The target was a cobalamin adenosyltransferase from Pseudomonadota, and the binder was an 88-residue minibinder. All structures and outcomes described here were predicted by a model, and none was measured experimentally.

Target sequence: MALNASAAEELPYVKIRALSMETANKAAMAAARHCSKLGYQPAVAVTDRYGNLVAFIRSPLSGKHTIKGAKNKAWTAATLQGSTEELGPQLPHLRGGKNFSLIGGGLAIRTGGVMYGAIGVAGAPGKKTPGDVDDECAKAGLAAIQEDLEFAQ

Starting binder: MSADDLTPDELEVYDFVRRIMRRAREREPDDPMPYKAPDIFRRWIYENRDENGEVSPDALIDAMLYVVEQFLEDDDYDELERVMRRVR

The two are predicted to dock like this:
Amino acid sequence: MALNASAAEELPYVKIRALSMETANKAAMAAARHCSKLGYQPAVAVTDRYGNLVAFIRSPLSGKHTIKGAKNKAWTAATLQGSTEELGPQLPHLRGGKNFSLIGGGLAIRTGGVMYGAIGVAGAPGKKTPGDVDDECAKAGLAAIQEDLEFAQ
Amino acid sequence: MSADDLTPDELEVYDFVRRIMRRAREREPDDPMPYKAPDIFRRWIYENRDENGEVSPDALIDAMLYVVEQFLEDDDYDELERVMRRVR
């Protein structure tokens, strides 16, 4: 039954959508598989919109440093609500800030104007720019869940 | 190619990379990247000098961060800030 929407109401709260653990894990696995198919050993973190970890996967052959790298990229993307690759040139004053990573591989998970969280990938050496391959892997992760999120609108 | 050919700013940053990587090796001796990273960074400097034989401060900082940021611990950030401030 549809509620009557005869008047605008100001609510004392807002509603926030978050990824299910299954959808977060699906994105993480797809990003990891993409990087593995390219010959790399990735770590992948998927977070909520606040940068809290929801899903994480890594190649057992990834270096320990990629764990922090993936988490920091996801956290940066969530906090700044955007692409770590694109934000780097726009925010030079944040370079070297604790936990910030402003190289490619971090992406906000946004569909239909709704921000669900973020993904971060580390472990692939850059080809042309820092983090460009990691960014490609992150995009593959987003692509894997795009229809799921669109149908949930 | 030797560290003797680095400018004072390049040497400051290179020495910082070496210190971070030494700390990383002490924490995780089996991680191969910290053993390689200082040489990779030094070679990058020579390969990216412009027509005047210089690497811009921004490019030097970005390359250094690309190499070190996944190995930084909480106690390293004050030193990082001082190094970045000296180069800028």
């Amino acid at each position: 039954m549809a509620l009557n929407a005869s008047a605008a109401e100001e609510l004392p709260y807002v509603k926030i959508r978050a990824l299910s653990m299954e959808t977060a894990n699906k994105a993480a696995m797809a990003a990891a598989r993409h990087c593995s198919k390219l010959g790399y050993q990735p770590a992948v973190a998927v977070t909520d919109r606040y940068g809290n970890l929801v899903a994480f996967i890594r190649s057992p052959l990834s270096g320990k440093h990629t764990i922090k790298g993936a988490k920091n990229k996801a956290w940066t993307a969530a906090t700044l609500q955007g692409s770590t690759e694109e934000l780097g040139p726009q925010l030079p004053h944040l370079r070297g800030g604790k936990n910030f990573s402003l190289i490619g591989g971090g992406l906000a998970i946004r569909t239909g104007g709704v921000m669900y969280g973020a993904i971060g990938v580390a472990g692939a050496p850059g080809k042309k720019t820092p983090g460009d391959v990691d960014d490609e892997c992150a995009k593959a992760g987003l692509a894997a869940i795009q229809e799921d999120l669109e149908f949930a609108q | 190619m030797s560290a003797d050919d680095l400018t004072p700013d390049e040497l400051e940053v290179y020495d910082f990379v070496r210190r971070i990587m030494r700390r990383a090796r002490e924490r995780e001796p089996d991680d191969p990247m910290p053993y390689k990273a200082p040489d990779i960074f030094r070679r990058w400097i020579y390969e990216n000098r412009d027509e005047n034989g210089e690497v811009s401060p921004d490019a030097l900082i970005d390359a250094m961060l690309y190499v070190v940021e996944q190995f930084l611990e909480d106690d390293d950030y004050d030193e990082l800030e001082r190094v970045m401030r000296r180069v800028r």

The site on the target comprised a helical stretch around Lys64, His65 and Lys68, a loop running through Arg95, Gly96, Lys98 and Ser101, and another loop around Gly126 and Pro130. The binder met it mainly with helices 3 and 4. Each mutant was compared with the reference, the best design up to that point.

## T7D, E28D and N52D

All three mutations fell in binder loops. Glu28 had packed against target Lys64 and formed a salt bridge with it, while Thr7 and Asn52 had no lasting target contact. Predicted binding was essentially unchanged, and the starting design remained the reference. The shorter Asp28 kept the packing but lost the salt bridge.

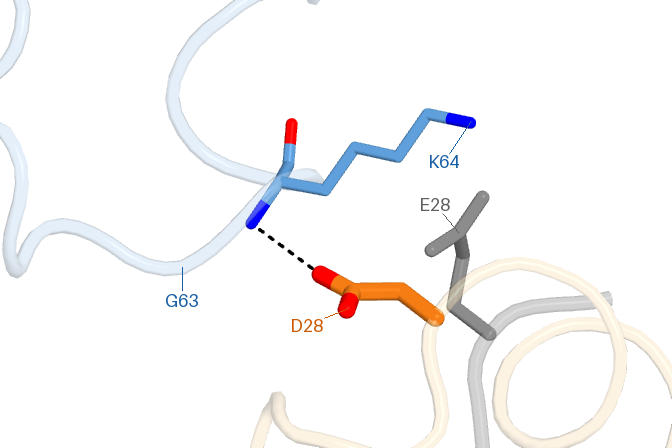
E28D beside target Gly63 and Lys64, with the old side chain in gray, the new one in orange and target residues in blue. These views use one predicted model apiece and draw its polar contacts as dashes; the text follows the consensus of the predictions, so the two can differ.

## L6F, D62Q and E81R

Asp62 in helix 3 had formed a salt bridge with target Arg95, whereas Leu6 in a loop and Glu81 in helix 4 made no steady contact. The calculation favored this mutant, which became the reference. Neutral Gln62 only grazed Arg95, but binder Trp44 now packed on target Thr129 and Pro130, and binder Met33 on target His65. That packing may have outweighed the lost charge pairing, though no single mutation could be credited.

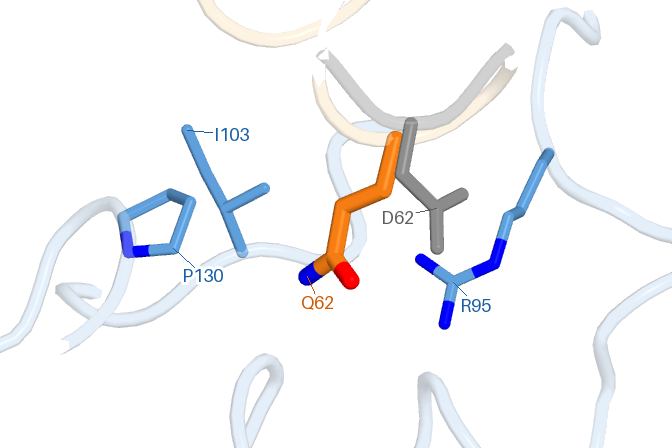
D62Q with target Arg95, Ile103 and Pro130.

## M84E

Met84 in helix 4 had rested against target Gly96. Replacing it with glutamate was predicted to weaken binding greatly. Glu84 found no stable partner, and binder Trp44 lost its packing. Glycine exposes a patch of backbone that a flexible nonpolar side chain can cover, whereas a carboxylate would probably be costly to remove from water there.

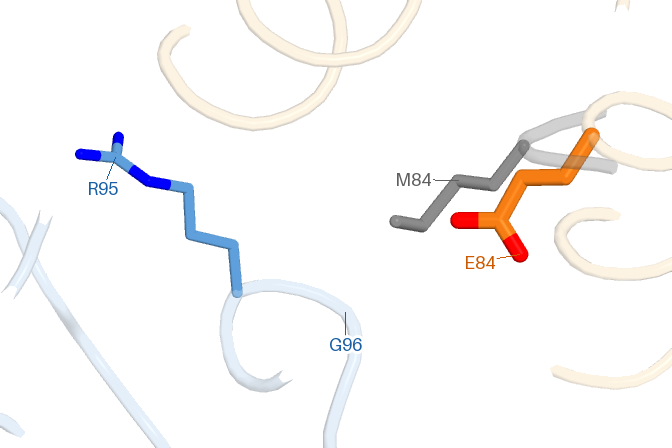
M84E with target Arg95 and Gly96.

## T7D, R42I and Q62E

Gln62 had only brushed target Arg95, and neither Thr7 nor Arg42 in helix 2 held a target contact. The calculation showed no clear preference, so the reference stood. Glu62 packed on target Pro130 without recovering the salt bridge, suggesting that a negative charge here did not by itself secure Arg95.

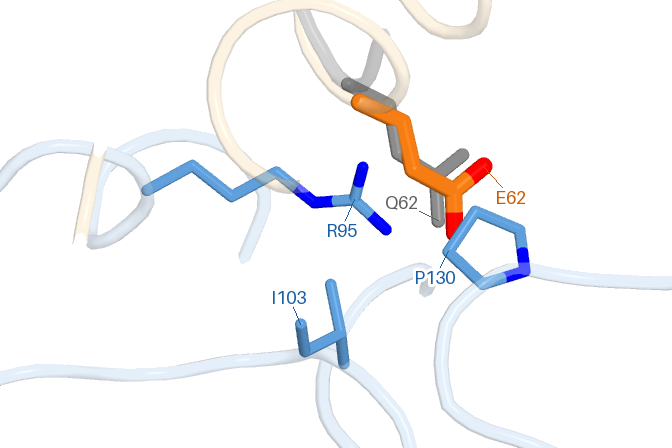
Q62E with target Arg95, Ile103 and Pro130.

## E47D, V67Y and M84E

Of Glu47 in helix 2, Val67 in helix 3 and Met84, only the methionine had a steady contact, with target Gly96. This combination was strongly disfavored by the calculation. Glu84 scarcely reached target Arg95, and the other new residues engaged nothing. M84E, already costly alone, was probably enough to explain the result.

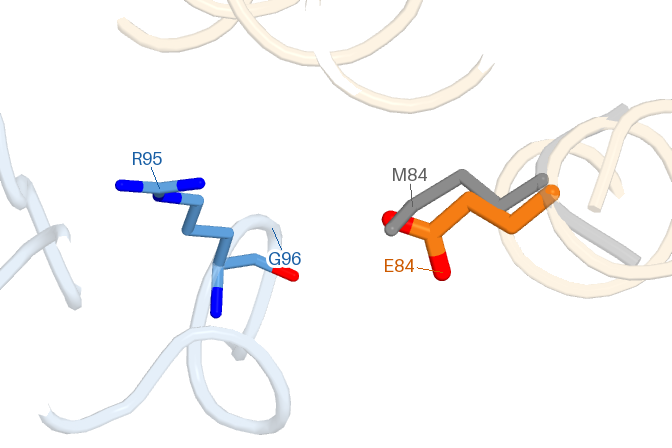
M84E, from the triple mutant, with target Arg95 and Gly96.

## E28D

Here the only change was to shorten Glu28, the salt-bridge partner of target Lys64. Binding was predicted to weaken. Asp28 still packed on the lysine and hydrogen-bonded to its backbone, but the salt bridge and the binder's Trp44 packing were gone. Reach may have mattered, although the earlier mutant containing E28D had been neutral, so the cost seemed to depend on context.

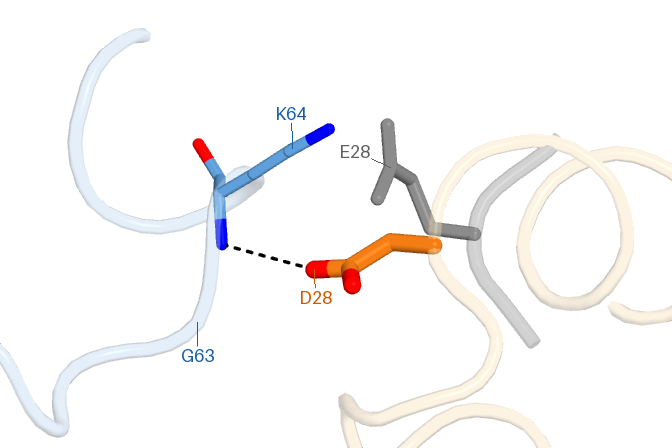
E28D with target Gly63 and Lys64.

## D74F

Asp74 in helix 4 had formed a salt bridge with target Lys98. With phenylalanine in its place, predicted binding weakened drastically. The model could no longer place the binder with confidence, so new contacts could not be read. Presumably a bulky, uncharged ring was a poor substitute for the lysine's acidic partner.

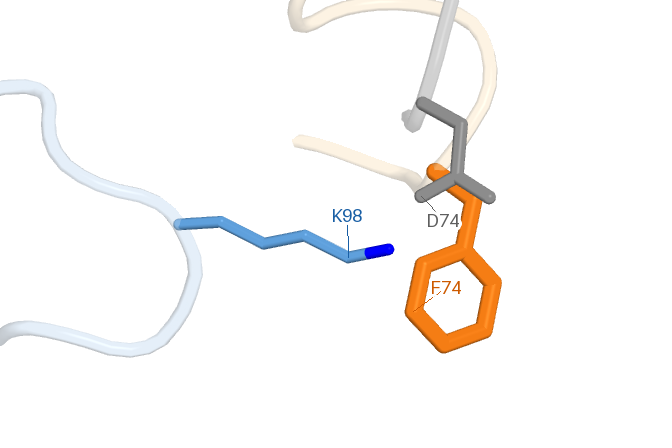
D74F with target Lys98.

## M33E, A59F and V67Y

Met33 in helix 2 had packed on target His65, while Ala59 and Val67 in helix 3 had no persistent contact. Together the mutations were predicted to strengthen binding, and all were carried into the new reference. Glu33 stayed on His65, Phe59 packed on target Thr129 and Pro130, and Tyr67 lightly touched target Pro125. Binder Arg43 and Asn48 also gained hydrogen bonds to the backbone of target Gly126 and Lys128, respectively. Aromatic rings stack well on proline, so fuller coverage of this loop was a plausible cause, though no mutation was tested alone.

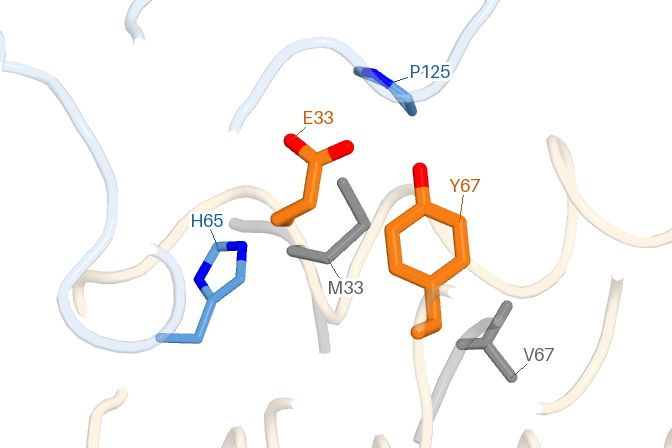
M33E and V67Y with target His65 and Pro125.

## E33D, R43M and F71M

Binder Glu33 and Phe71 had both packed on target His65, and Arg43 had hydrogen-bonded to the backbone of target Gly126. Predicted binding hardly moved, and the mutations were not kept. Asp33 lost its contact and Met43 merely skimmed the loop, but Met71 still met His65. New packing elsewhere, including binder Ile40 on target Pro125, may have compensated.

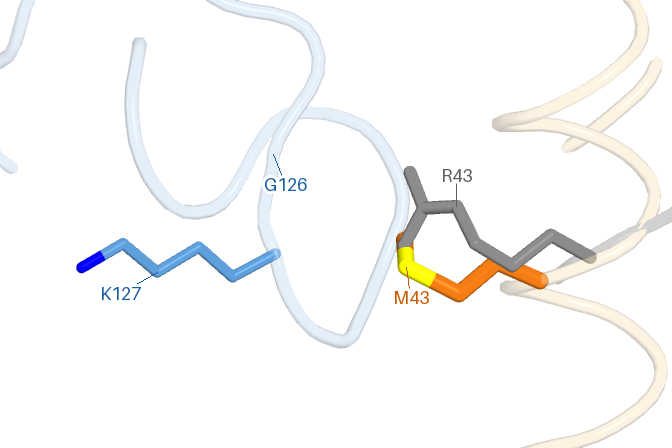
R43M with target Gly126 and Lys127.

## E28S, E69Q and L80M

Glu28 had paired with target Lys64, Glu69 in helix 3 had hydrogen-bonded to target Ser101, and Leu80 in helix 4 had packed on target Gly96. The calculation disfavored the mutant. Ser28 lost contact, Gln69 turned to the backbone of target Arg95 and Phe100, and Met80 stayed on Gly96. Either lost polar interaction could have contributed.

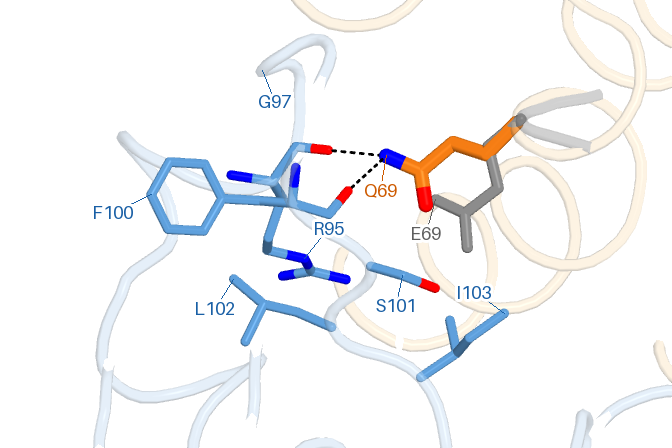
E69Q with target Arg95, Gly97 and Phe100 through Ile103.

## N52D

This mutation added a negative charge at a binder loop position with no steady target contact. It made no appreciable difference to predicted binding and was dropped. Asp52 likewise engaged nothing, consistent with a position outside the interface.

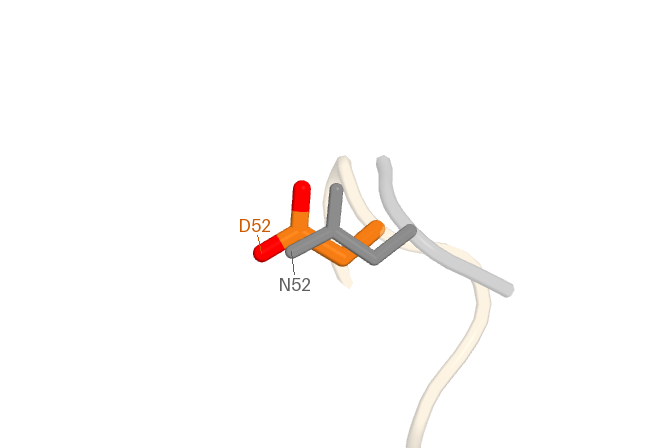
N52D, with no target residue near enough to be drawn.

## D31G, E69R and Q70D

Binder Asp31, in a loop, had hydrogen-bonded to target His65, and Glu69 to target Ser101. Gln70 in helix 3 had packed on target His65 and Gly69. The calculation came out heavily against these mutations. Gly31 lost contact, Asp70 made only glancing ones, and Arg69 bonded to the backbone of target Gly97, Lys98 and Phe100. Those new bonds apparently could not make up for disturbing both the His65 and Ser101 regions.

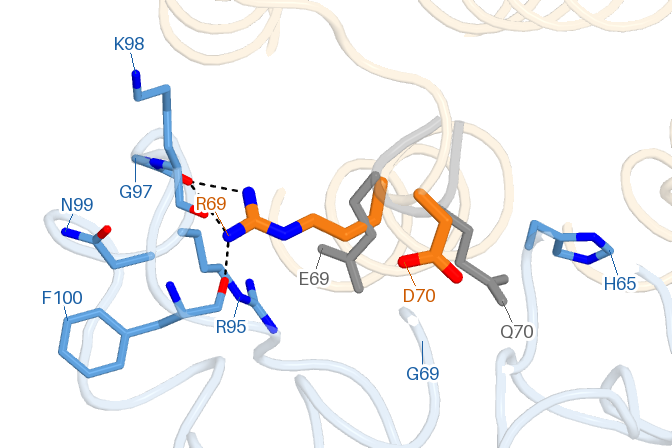
E69R and Q70D with target His65, Gly69, Arg95 and Gly97 through Phe100.

## E69Q

Glu69, the partner of target Ser101, was changed on its own to an amide of similar size. This was predicted to weaken binding. Gln69 bonded to the backbone of target Phe100 instead, and binder Leu65 lost its packing on target Gly96. A carboxylate is the stronger hydrogen-bond acceptor, which probably suited the serine better.

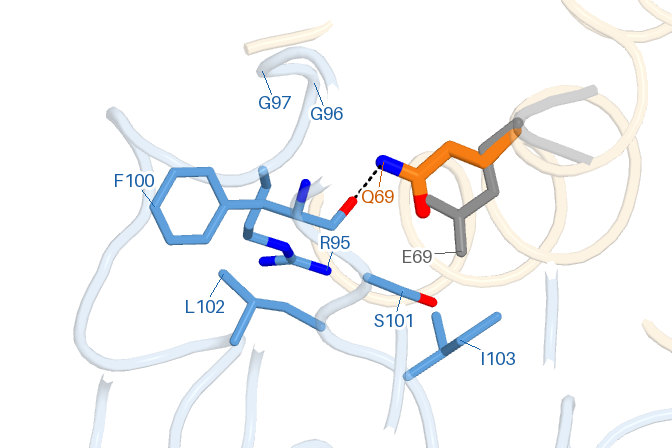
E69Q with target Arg95 through Gly97 and Phe100 through Ile103.

## N48I, Y66F and E69L

Binder Asn48 had hydrogen-bonded to the backbone of target Lys128, and Glu69 to target Ser101. Tyr66 in helix 3 had packed on target Ile103, Pro125, Pro130 and Gly131 while bonding to Asp134 and the Ala124 backbone. A large loss of binding was predicted. Phe66 and Leu69 kept their packing, Ile48 lost contact, and none retained its hydrogen bonds. Nonpolar contact alone seemed insufficient, though the individual costs could not be separated.

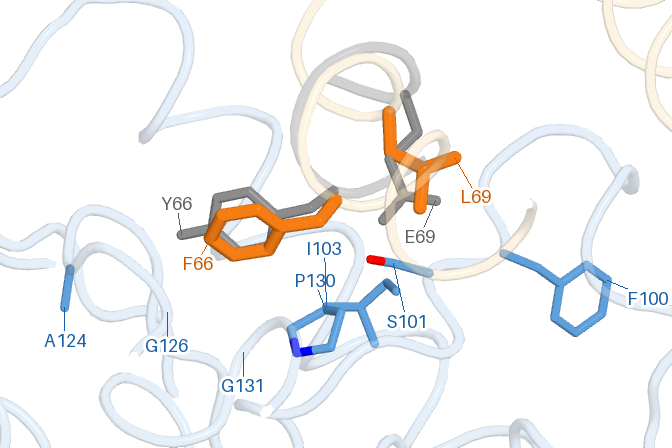
Y66F and E69L with target residues including Ser101, Ile103, Ala124 and Pro130.

## R42I

Arg42 in helix 2 had made no lasting contact with the target. Isoleucine was favored by the calculation, and this mutant became the reference. Ile42 made no steady contact either, so the interface did not explain the gain. R42I had also appeared in an earlier neutral combination, so its benefit may not be general.

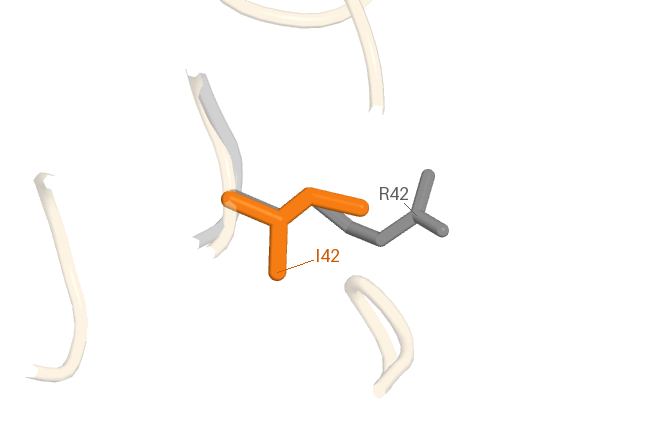
R42I, with no target residue within drawing range.

## P38E

Pro38, also in helix 2, had no steady target partner. Glutamate there was predicted to weaken binding sharply. Glu38 remained out of contact, but binder Tyr66 lost its hydrogen bond to target Asp134. The proline may have shaped the helix and positioned its neighbors, although the contacts could not establish that.

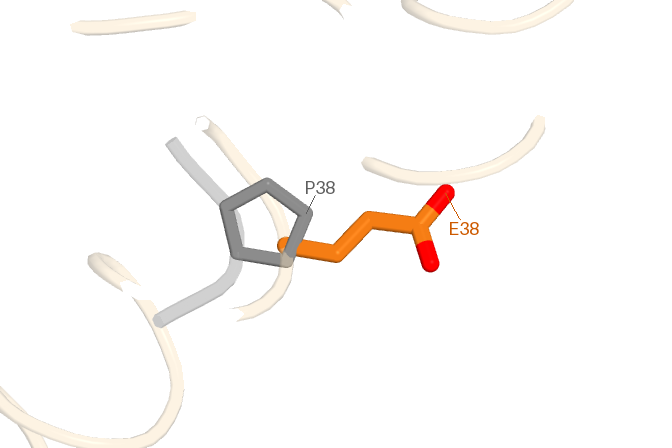
P38E, with no target residue close enough to show.

## P34V, E47D and M84E

In helix 2, Pro34 had no steady contact and Glu47 just touched target Lys127, while Met84 by now packed on target Arg95. The calculation strongly disfavored this mutant. Val34 and Asp47 engaged nothing, and Glu84 only brushed target Arg95 and Gly96, forming no salt bridge. As in the other M84E mutants, lost methionine packing was the likeliest cause.

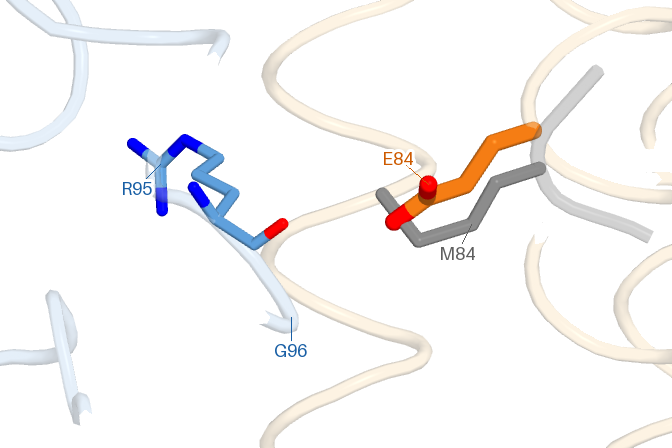
M84E, from the mutant also carrying P34V and E47D, with target Arg95 and Gly96.

## What the predictions favored

The best design was the R42I reference, carrying L6F, M33E, R42I, A59F, D62Q, V67Y and E81R. It had a confidently modelled interface and was predicted to bind far more strongly than the starting design.

Final binder: MSADDFTPDELEVYDFVRRIMRRAREREPDDPEPYKAPDIFIRWIYENRDENGEVSPDFLIQAMLYYVEQFLEDDDYDELRRVMRRVR

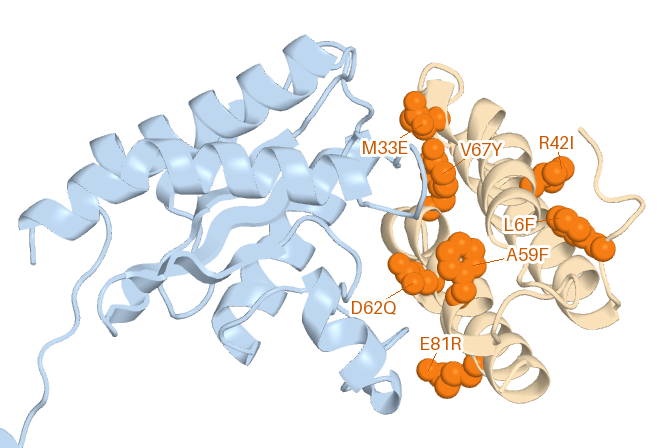
The final complex, with the target in pale blue, the binder in pale orange and side chains that differ from the start as orange spheres.

The predictions favored a binder with Asp74 facing target Lys98, Glu69 accepting a hydrogen bond from target Ser101, and nonpolar Met84 against target Arg95 and Gly96. Glu28 opposite target Lys64 was a less certain preference. Evidence from combined mutations supported aromatic packing by binder Trp44, Phe59 and Tyr66 on the target loop from Pro125 to Pro130, along with polar groups at binder positions 48 and 66 for its backbone and at 31 and 70 near target His65.

The changes to avoid were glutamate at binder position 84, phenylalanine at 74, loss of the carboxylate at 69, and glutamate in place of Pro38, even though that proline made no steady contact with the target.